Designing a minibinder for a GXWXG protein

The binder covers a patch of helix, strand and loop on a GXWXG protein from Atheliaceae, where nonpolar side chains lie among polar and acidic ones. Every structure here is computed, and each gain or loss of binding is a prediction rather than a measurement.

Target: MSSPEQEFLNLLSKLDKSEAVSTETVGSVYEKLESITDPAFLTKGTGRWRGHSLSYDHPGHQMLVSMKWAGKVFHSKDDVDPVMQFDEDGKWVLNETLGHAQLREMVWNGKNTLAMIYDSFPVIDYFRSVNSDTVMGVMDNKTLRDAGPYYFYLTRA

Starting binder, 73 residues: SDLSEEEIRRILEEALERDRAAGRKVPSKETMEALIAALAKSKNPELVVDIFEEAMGPDAKGFVEMNVRPLIQ

Modelled complex:
């Protein structure tokens, strides 16, 4: 029986080969991952995490590609930069329109985990750990709920 | 090449109408692709956003502020 981490790596291998992976399959991997309860998991070190989209058919994917989404920066529990963009020099710049966020434990699909709550918008991202340097996230954007959940992963930058 | 305001309006209105005809309550992937392309081909991205908001209808402001306006920062 494959570990949740190995199932995640198998998922990435399929995507690298341009194989179709359903949102249901992505979600099943997410649901097997361990919760994160300590903000230090995200905030330690530089707090910088490279972003990678998984839900290619979700309208959120097109947004993030267009914005040149670089990742997120977790400065502290109360100070998160959720959408960093690459500038012309490859440096990370905050998208000021989407603004800032904070971290709190919250329940998603019956399981408590660390979540990121935007300061100004009805959007919550829920994180699960793949390993010490990789997390999966699901975004629940209240204005995009009819498009279904948006999945992504972060790698420690 | 740049798109005229009339061409942008037609493209975005047609995309949103296809979403509505398909029973979609939010803009599809295809509609977002059309919007992003129009932004890239316009000298006035604020006008493109305004056209899109108008085409979406009276309840579009929340969606536009969250999902569209960040695209033109």
């Amino acid at each position: 029986m494959s570990s949740p981490e190995q199932e995640f790596l198998n998922l990435l291998s399929k995507l690298d080969k341009s194989e179709a992976v359903s949102t249901e399959t992505v979600g099943s991997v997410y649901e097997k991952l361990e919760s994160i309860t300590d903000p230090a998991f995200l905030t330690k070190g530089t707090g910088r995490w490279r972003g990678h989209s998984l839900s290619y058919d979700h309208p959120g994917h097109q947004m993030l590609v267009s914005m040149k989404w670089a990742g997120k920066v977790f400065h502290s529990k109360d100070d998160v930069d959720p959408v960093m963009q690459f500038d012309e020099d490859g440096k990370w710049v905050l998208n000021e329109t989407l603004g800032h966020a904070q971290l709190r434990e919250m329940v998603w699909n019956g399981k408590n985990t660390l979540a990121m709550i935007y300061d100004s918008f009805p959007v919550i991202d829920y994180f699960r750990s793949v390993n010490s340097d990789t997390v999966m996230g699901v975004m629940d954007n209240k204005t995009l709920r009819d498009a279904g959940p948006y999945y992504f992963y972060l790698t420690r930058a | 090449s740049d798109l005229s305001e009339e061409e942008i309006r037609r493209i975005l209105e047609e995309a949103l109408e296809r979403d509505r005809a398909a029973g979609r309550k939010v803009p599809s992937k295809e509609t977002m692709e059309a919007l992003i392309a129009a932004l890239a081909k316009s000298k006035n991205p604020e006008l493109v956003v305004d056209i899109f908001e108008e085409a979406m209808g009276p309840d579009a402001k929340g969606f536009v502020e969250m999902n569209v306006r960040p695209l033109i920062q």

Edits always refer to the binder. Each design is made from the current lead, initially the starting binder, and compared with it.

Q: What does E33L+I36T+M66F do?

A: It is predicted to strengthen binding and becomes the current lead. In helix 2, L33 still rests on target Q62, and T36 now hydrogen-bonds to it. In helix 4, F66 keeps methionine's contacts with target L98, F121 and V123 and adds Y118 and M139. The ring plausibly fills this hydrophobic pocket better, though no edit is tested alone.

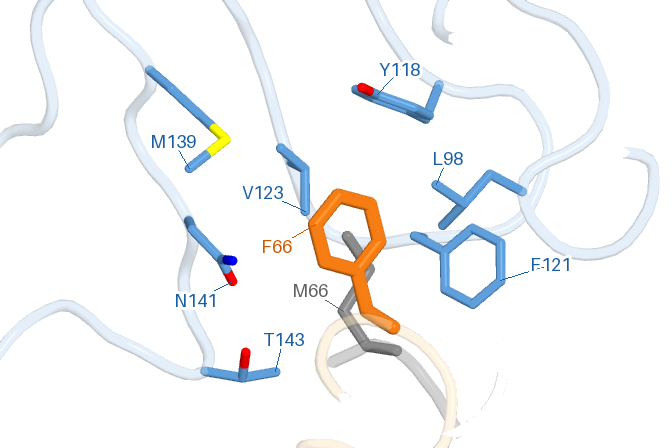
M66F (old side chain gray, new orange) among target L98, Y118, F121, V123 and M139 (blue). These views use one predicted model apiece and draw its polar contacts as dashes; only those that persist from model to model count as bonds in the text.

Q: How does V26T+P27E+E65N fare?

A: Predicted binding weakens sharply, with no reliable pose. The binder's loop residue V26 lies against target L144, D146 and A147, while its P27 and E65 only graze the target. Added polarity or a looser loop may be responsible.

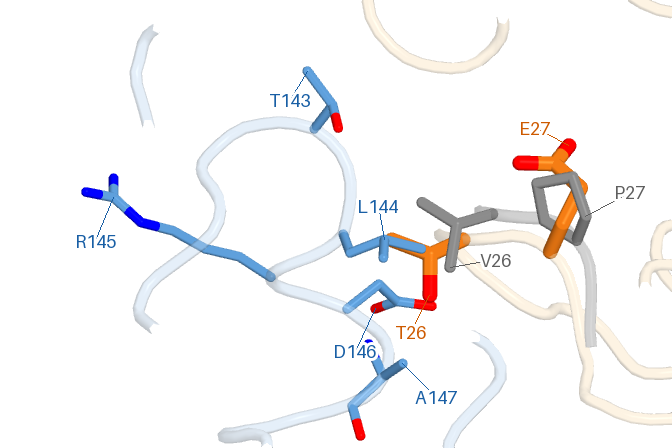
V26T and P27E overlaid on the earlier pose, near target L144, D146 and A147.

Q: What follows from G23H+T36M+E65W?

A: Binding is predicted to weaken. The binder docks differently: M36 leaves target Q62 and S66 for M63, F121 and T143, and W65 hydrogen-bonds to target S66. H23 finds no steady partner. The larger side chains may not fit the original arrangement.

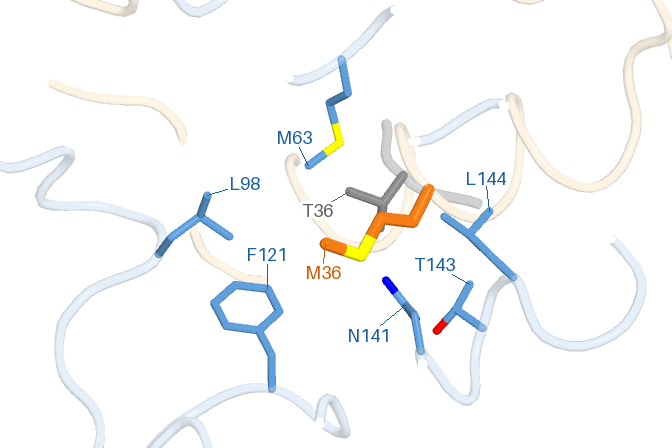
T36M near target M63, F121 and T143, with the old binder overlaid on the new pose.

Q: What about P27W+T36L+R69N?

A: These edits are predicted to weaken binding greatly and leave the pose uncertain. Leucine cannot make T36's hydrogen bond to target Q62, and tryptophan puts bulk where the binder's loop only skims the target. Either could matter.

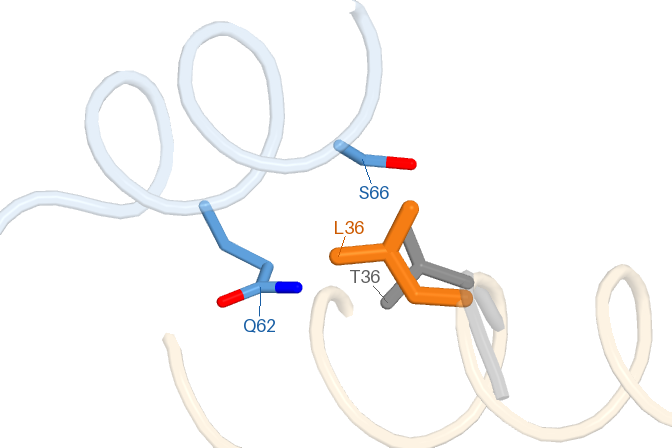
T36L overlaid on the earlier pose, beside target Q62 and S66.

Q: How does G23A+F66A+L71F compare?

A: A large weakening of binding is predicted. The pose shifts, and A66 retains only target F121 from the pocket. F71 gains target L98, but that apparently cannot make up for the missing ring. A23 stays clear of the target.

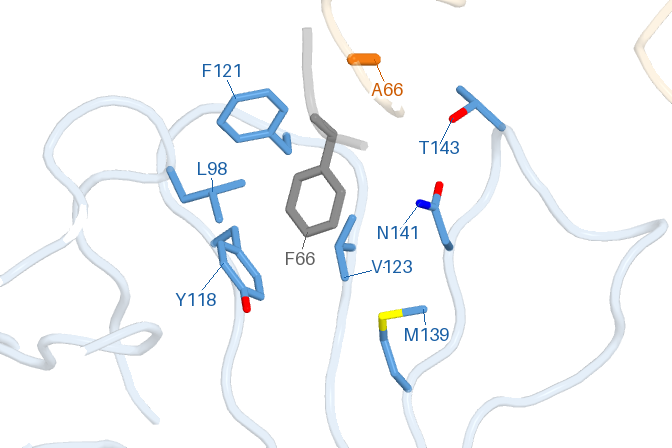
F66A with target L98, Y118, F121, V123 and M139.

Q: What happens with V26L+K29L?

A: Predicted binding is much weaker, and no pose is dependable. In helix 2, K29 forms a salt bridge with target D57 and a hydrogen bond to the backbone of target Y56. Leucine can make neither, though the loop edit may also contribute.

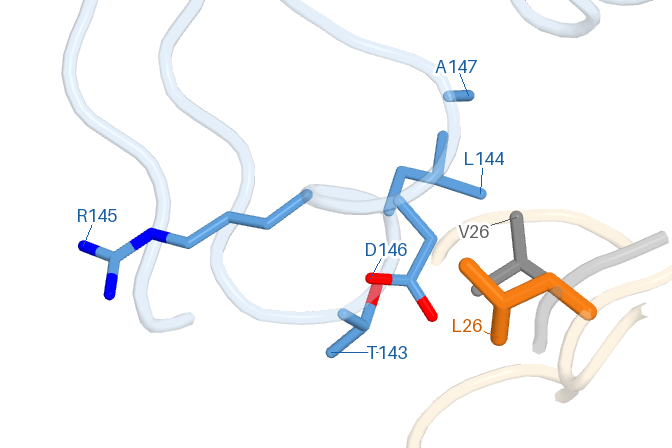
V26L beside target L144, D146 and A147.

Q: What comes of V26Y+E53Q+N67M?

A: The set is predicted to strengthen binding and becomes the current lead. Y26 keeps valine's contacts and also reaches target P59. Binder M67 gives up asparagine's hydrogen bonds to target N141 and T143 and nestles against P59, M63 and L144. Q53 has no steady contact. Broader nonpolar packing seems to outweigh the lost bonds.

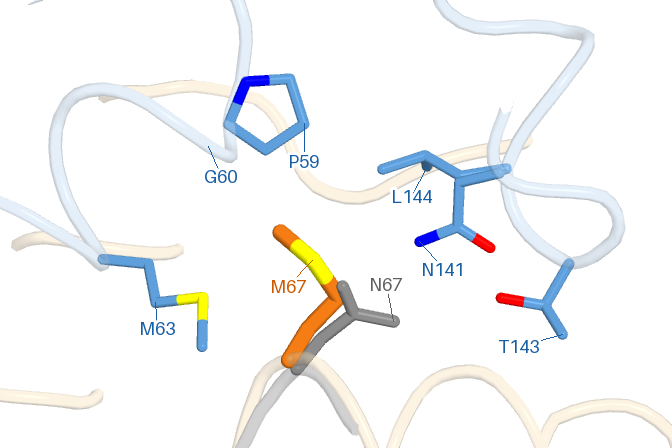
N67M among target P59, M63, N141, T143 and L144.

Q: How does M67L+P70Q+L71Y do?

A: Predicted binding weakens severely, with no trustworthy pose. All three edits fall in helix 4, where P70 fits against target M63, T97 and L98 and makes a backbone hydrogen bond to N95. Reshaping this face probably spoils a close fit.

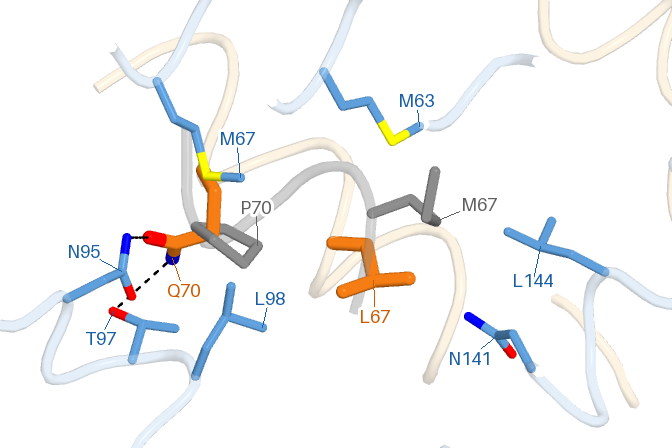
P70Q and M67L near target M63, N95, T97, L98 and L144.

Q: What is the effect of Y26G+L33F+F66R?

A: It is predicted to weaken binding greatly. In a different pose, G26 has only a backbone hydrogen bond to target D146, F33 loses target Q62, and R66 lies against target T97 and F121. A charged side chain likely suits the hydrophobic pocket poorly.

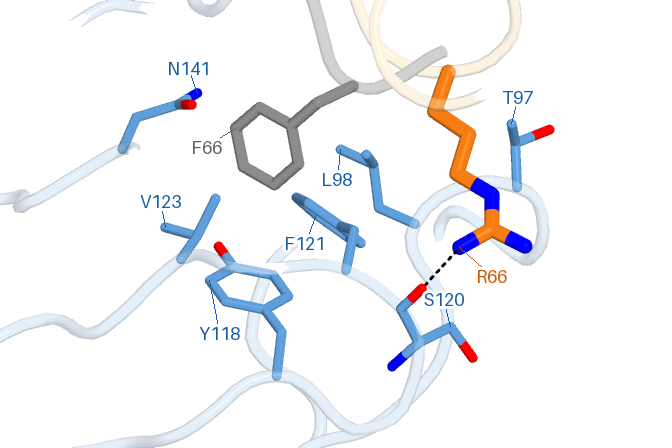
F66R with target T97, L98, Y118, F121 and V123.

Q: And G62T+P70F?

A: Much weaker binding is predicted, and the binder cannot be placed reliably. Its G62 just brushes target T143, and its P70 sits against target M63, T97 and L98. Both replacements add bulk where room may be scarce.

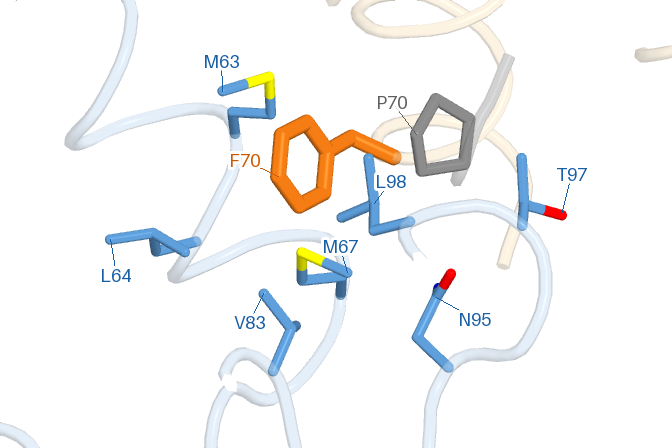
P70F near target M63, N95, T97 and L98.

Q: What does Y26F+Q73N do?

A: Predicted binding is essentially unchanged, so the current lead stays. F26 keeps tyrosine's contacts, suggesting that the hydroxyl is dispensable. The shorter N73, at the binder's tail, loses hydrogen bonds to the backbone of target L94, E96 and T97 at little apparent cost.

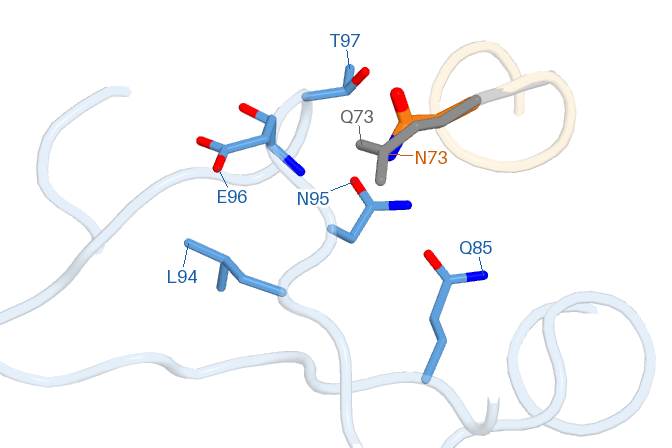
Q73N beside target L94, N95, E96 and T97.

Q: How does P27L+K29L+G62H fare?

A: It is predicted to weaken binding substantially. L29 rests on target Q62, L27 and H62 hardly meet the target, and binder Y26 loses target P59. K29 makes only glancing contact in the current lead, so the contacts explain little of the drop.

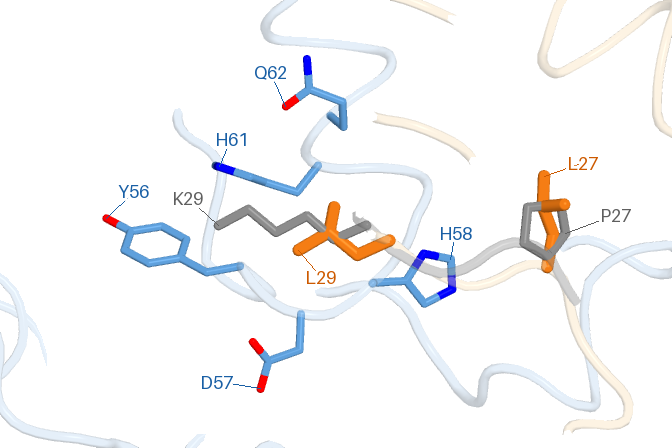
K29L and P27L near target Y56, D57 and Q62.

Q: What follows from P27Y+P70L?

A: Binding is predicted to weaken greatly, with no convincing pose. Both prolines give way to larger residues, one in the binder's loop and one against target M63, T97 and L98. Their compact shape or backbone restraint may matter.

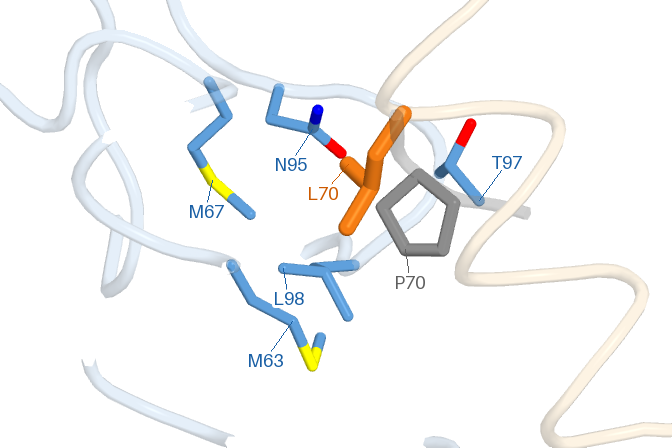
P70L near target M63, N95, T97 and L98.

Q: What about E65D+R69N?

A: This pair is predicted to strengthen binding and is carried forward as the current lead. Both side chains shorten at the interface's edge, with D65 skimming target F121 and N69 skimming target T97. No new contact accounts for the gain.

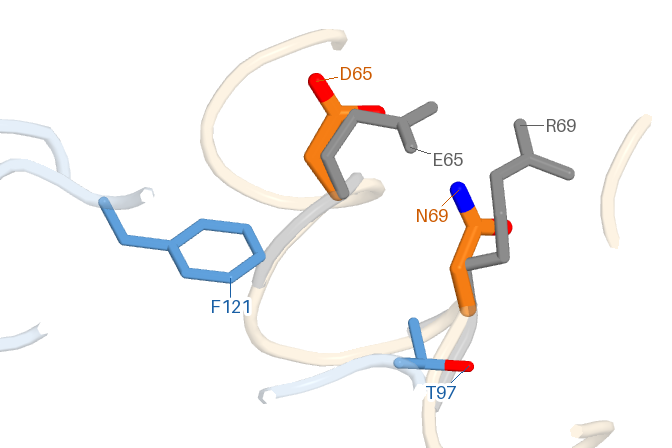
E65D and R69N beside target T97 and F121.

Q: How does A22R+T36I+F66M compare?

A: Weaker binding is predicted. Two edits restore starting residues: I36 lacks the hydrogen bond to target Q62, and M66 falls short of target M139. R22 finds no steady partner. This supports threonine and phenylalanine together without separating their effects.

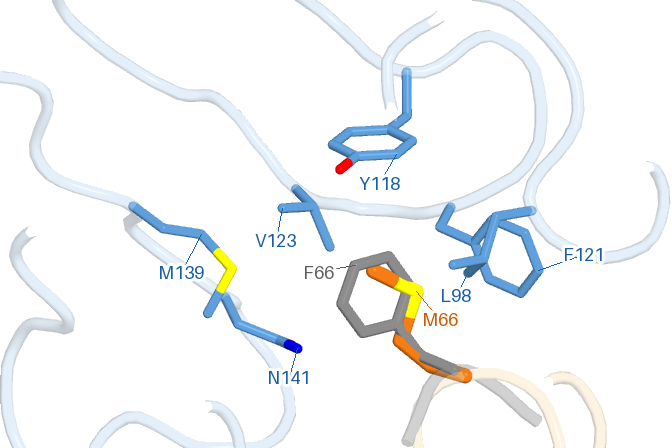
F66M among target L98, Y118, F121, V123 and M139.

Q: What happens with K25D+E46A+D50E?

A: Predicted binding stays about level, and the edits are not kept. Binder positions 46 and 50, in helix 3, have no steady target contact. D25 brings a like charge near target D146, apparently tolerated in this peripheral loop.

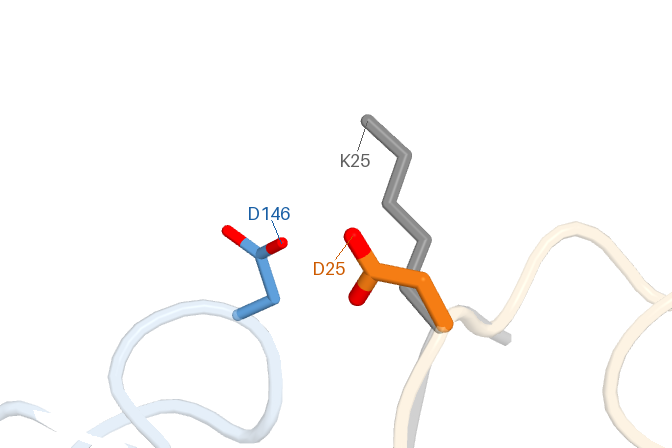
K25D beside target D146.

Q: What comes of P27F+L33A?

A: The prediction is a steep weakening of binding. F27 only grazes target P59, A33 nearly loses target Q62, and the binder's T36 no longer hydrogen-bonds to that glutamine. Its Y26 also leaves target L144, so both the loop and helix 2 may be unsettled.

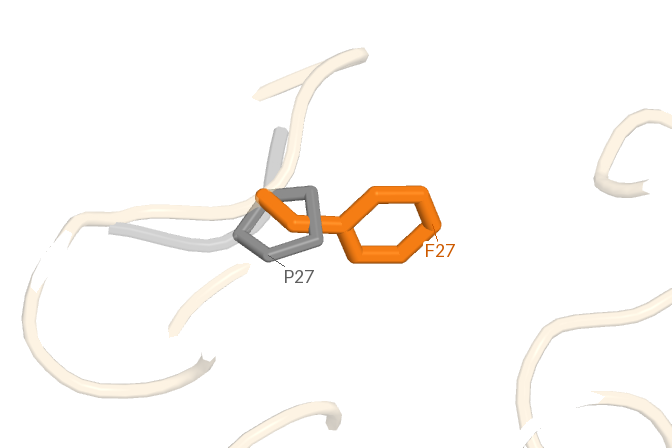
P27F, with no target residue close enough to be drawn.

Q: What does Y26R+F63K do?

A: It is predicted to weaken binding markedly, leaving the pose in doubt. Both original rings lie against target L144, and charged replacements probably cover that leucine poorly, even with acidic target D146 nearby.

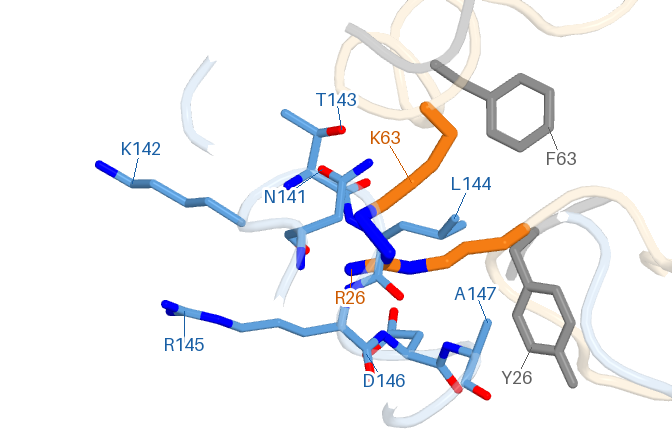
Y26R and F63K overlaid on the earlier pose, near target L144, D146 and A147.

The best design overall carries V26Y+E33L+I36T+E53Q+E65D+M66F+N67M+R69N. It is predicted to bind far more strongly than the start, and its interface is modelled with confidence.

Final binder: SDLSEEEIRRILEEALERDRAAGRKYPSKETMLALTAALAKSKNPELVVDIFQEAMGPDAKGFVDFMVNPLIQ

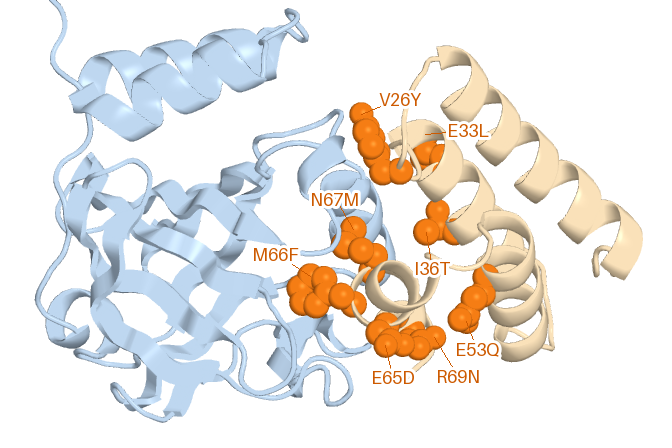
The final complex, with the target pale blue, the binder pale orange and the changed side chains as orange spheres.

The predictions favor a nonpolar core on the binder: phenylalanine at 66 for the pocket of target L98, Y118, F121, V123 and M139, methionine at 67 against target P59, M63 and L144, and aromatic rings at 26 and 63 over target L144. In helix 2 they favor leucine at 33 and threonine at 36 for target Q62, and lysine at 29 near target Y56 and D57. The short, polar D65 and N69 suit the edge, while binder positions 25, 46, 50 and 73 appear tolerant.

The predictions argue against replacing the binder's P27 or P70, enlarging its G62 or L71, putting charge on its aromatic positions, or shrinking its F66. Because the edits come in groups, these preferences are inferences from combinations.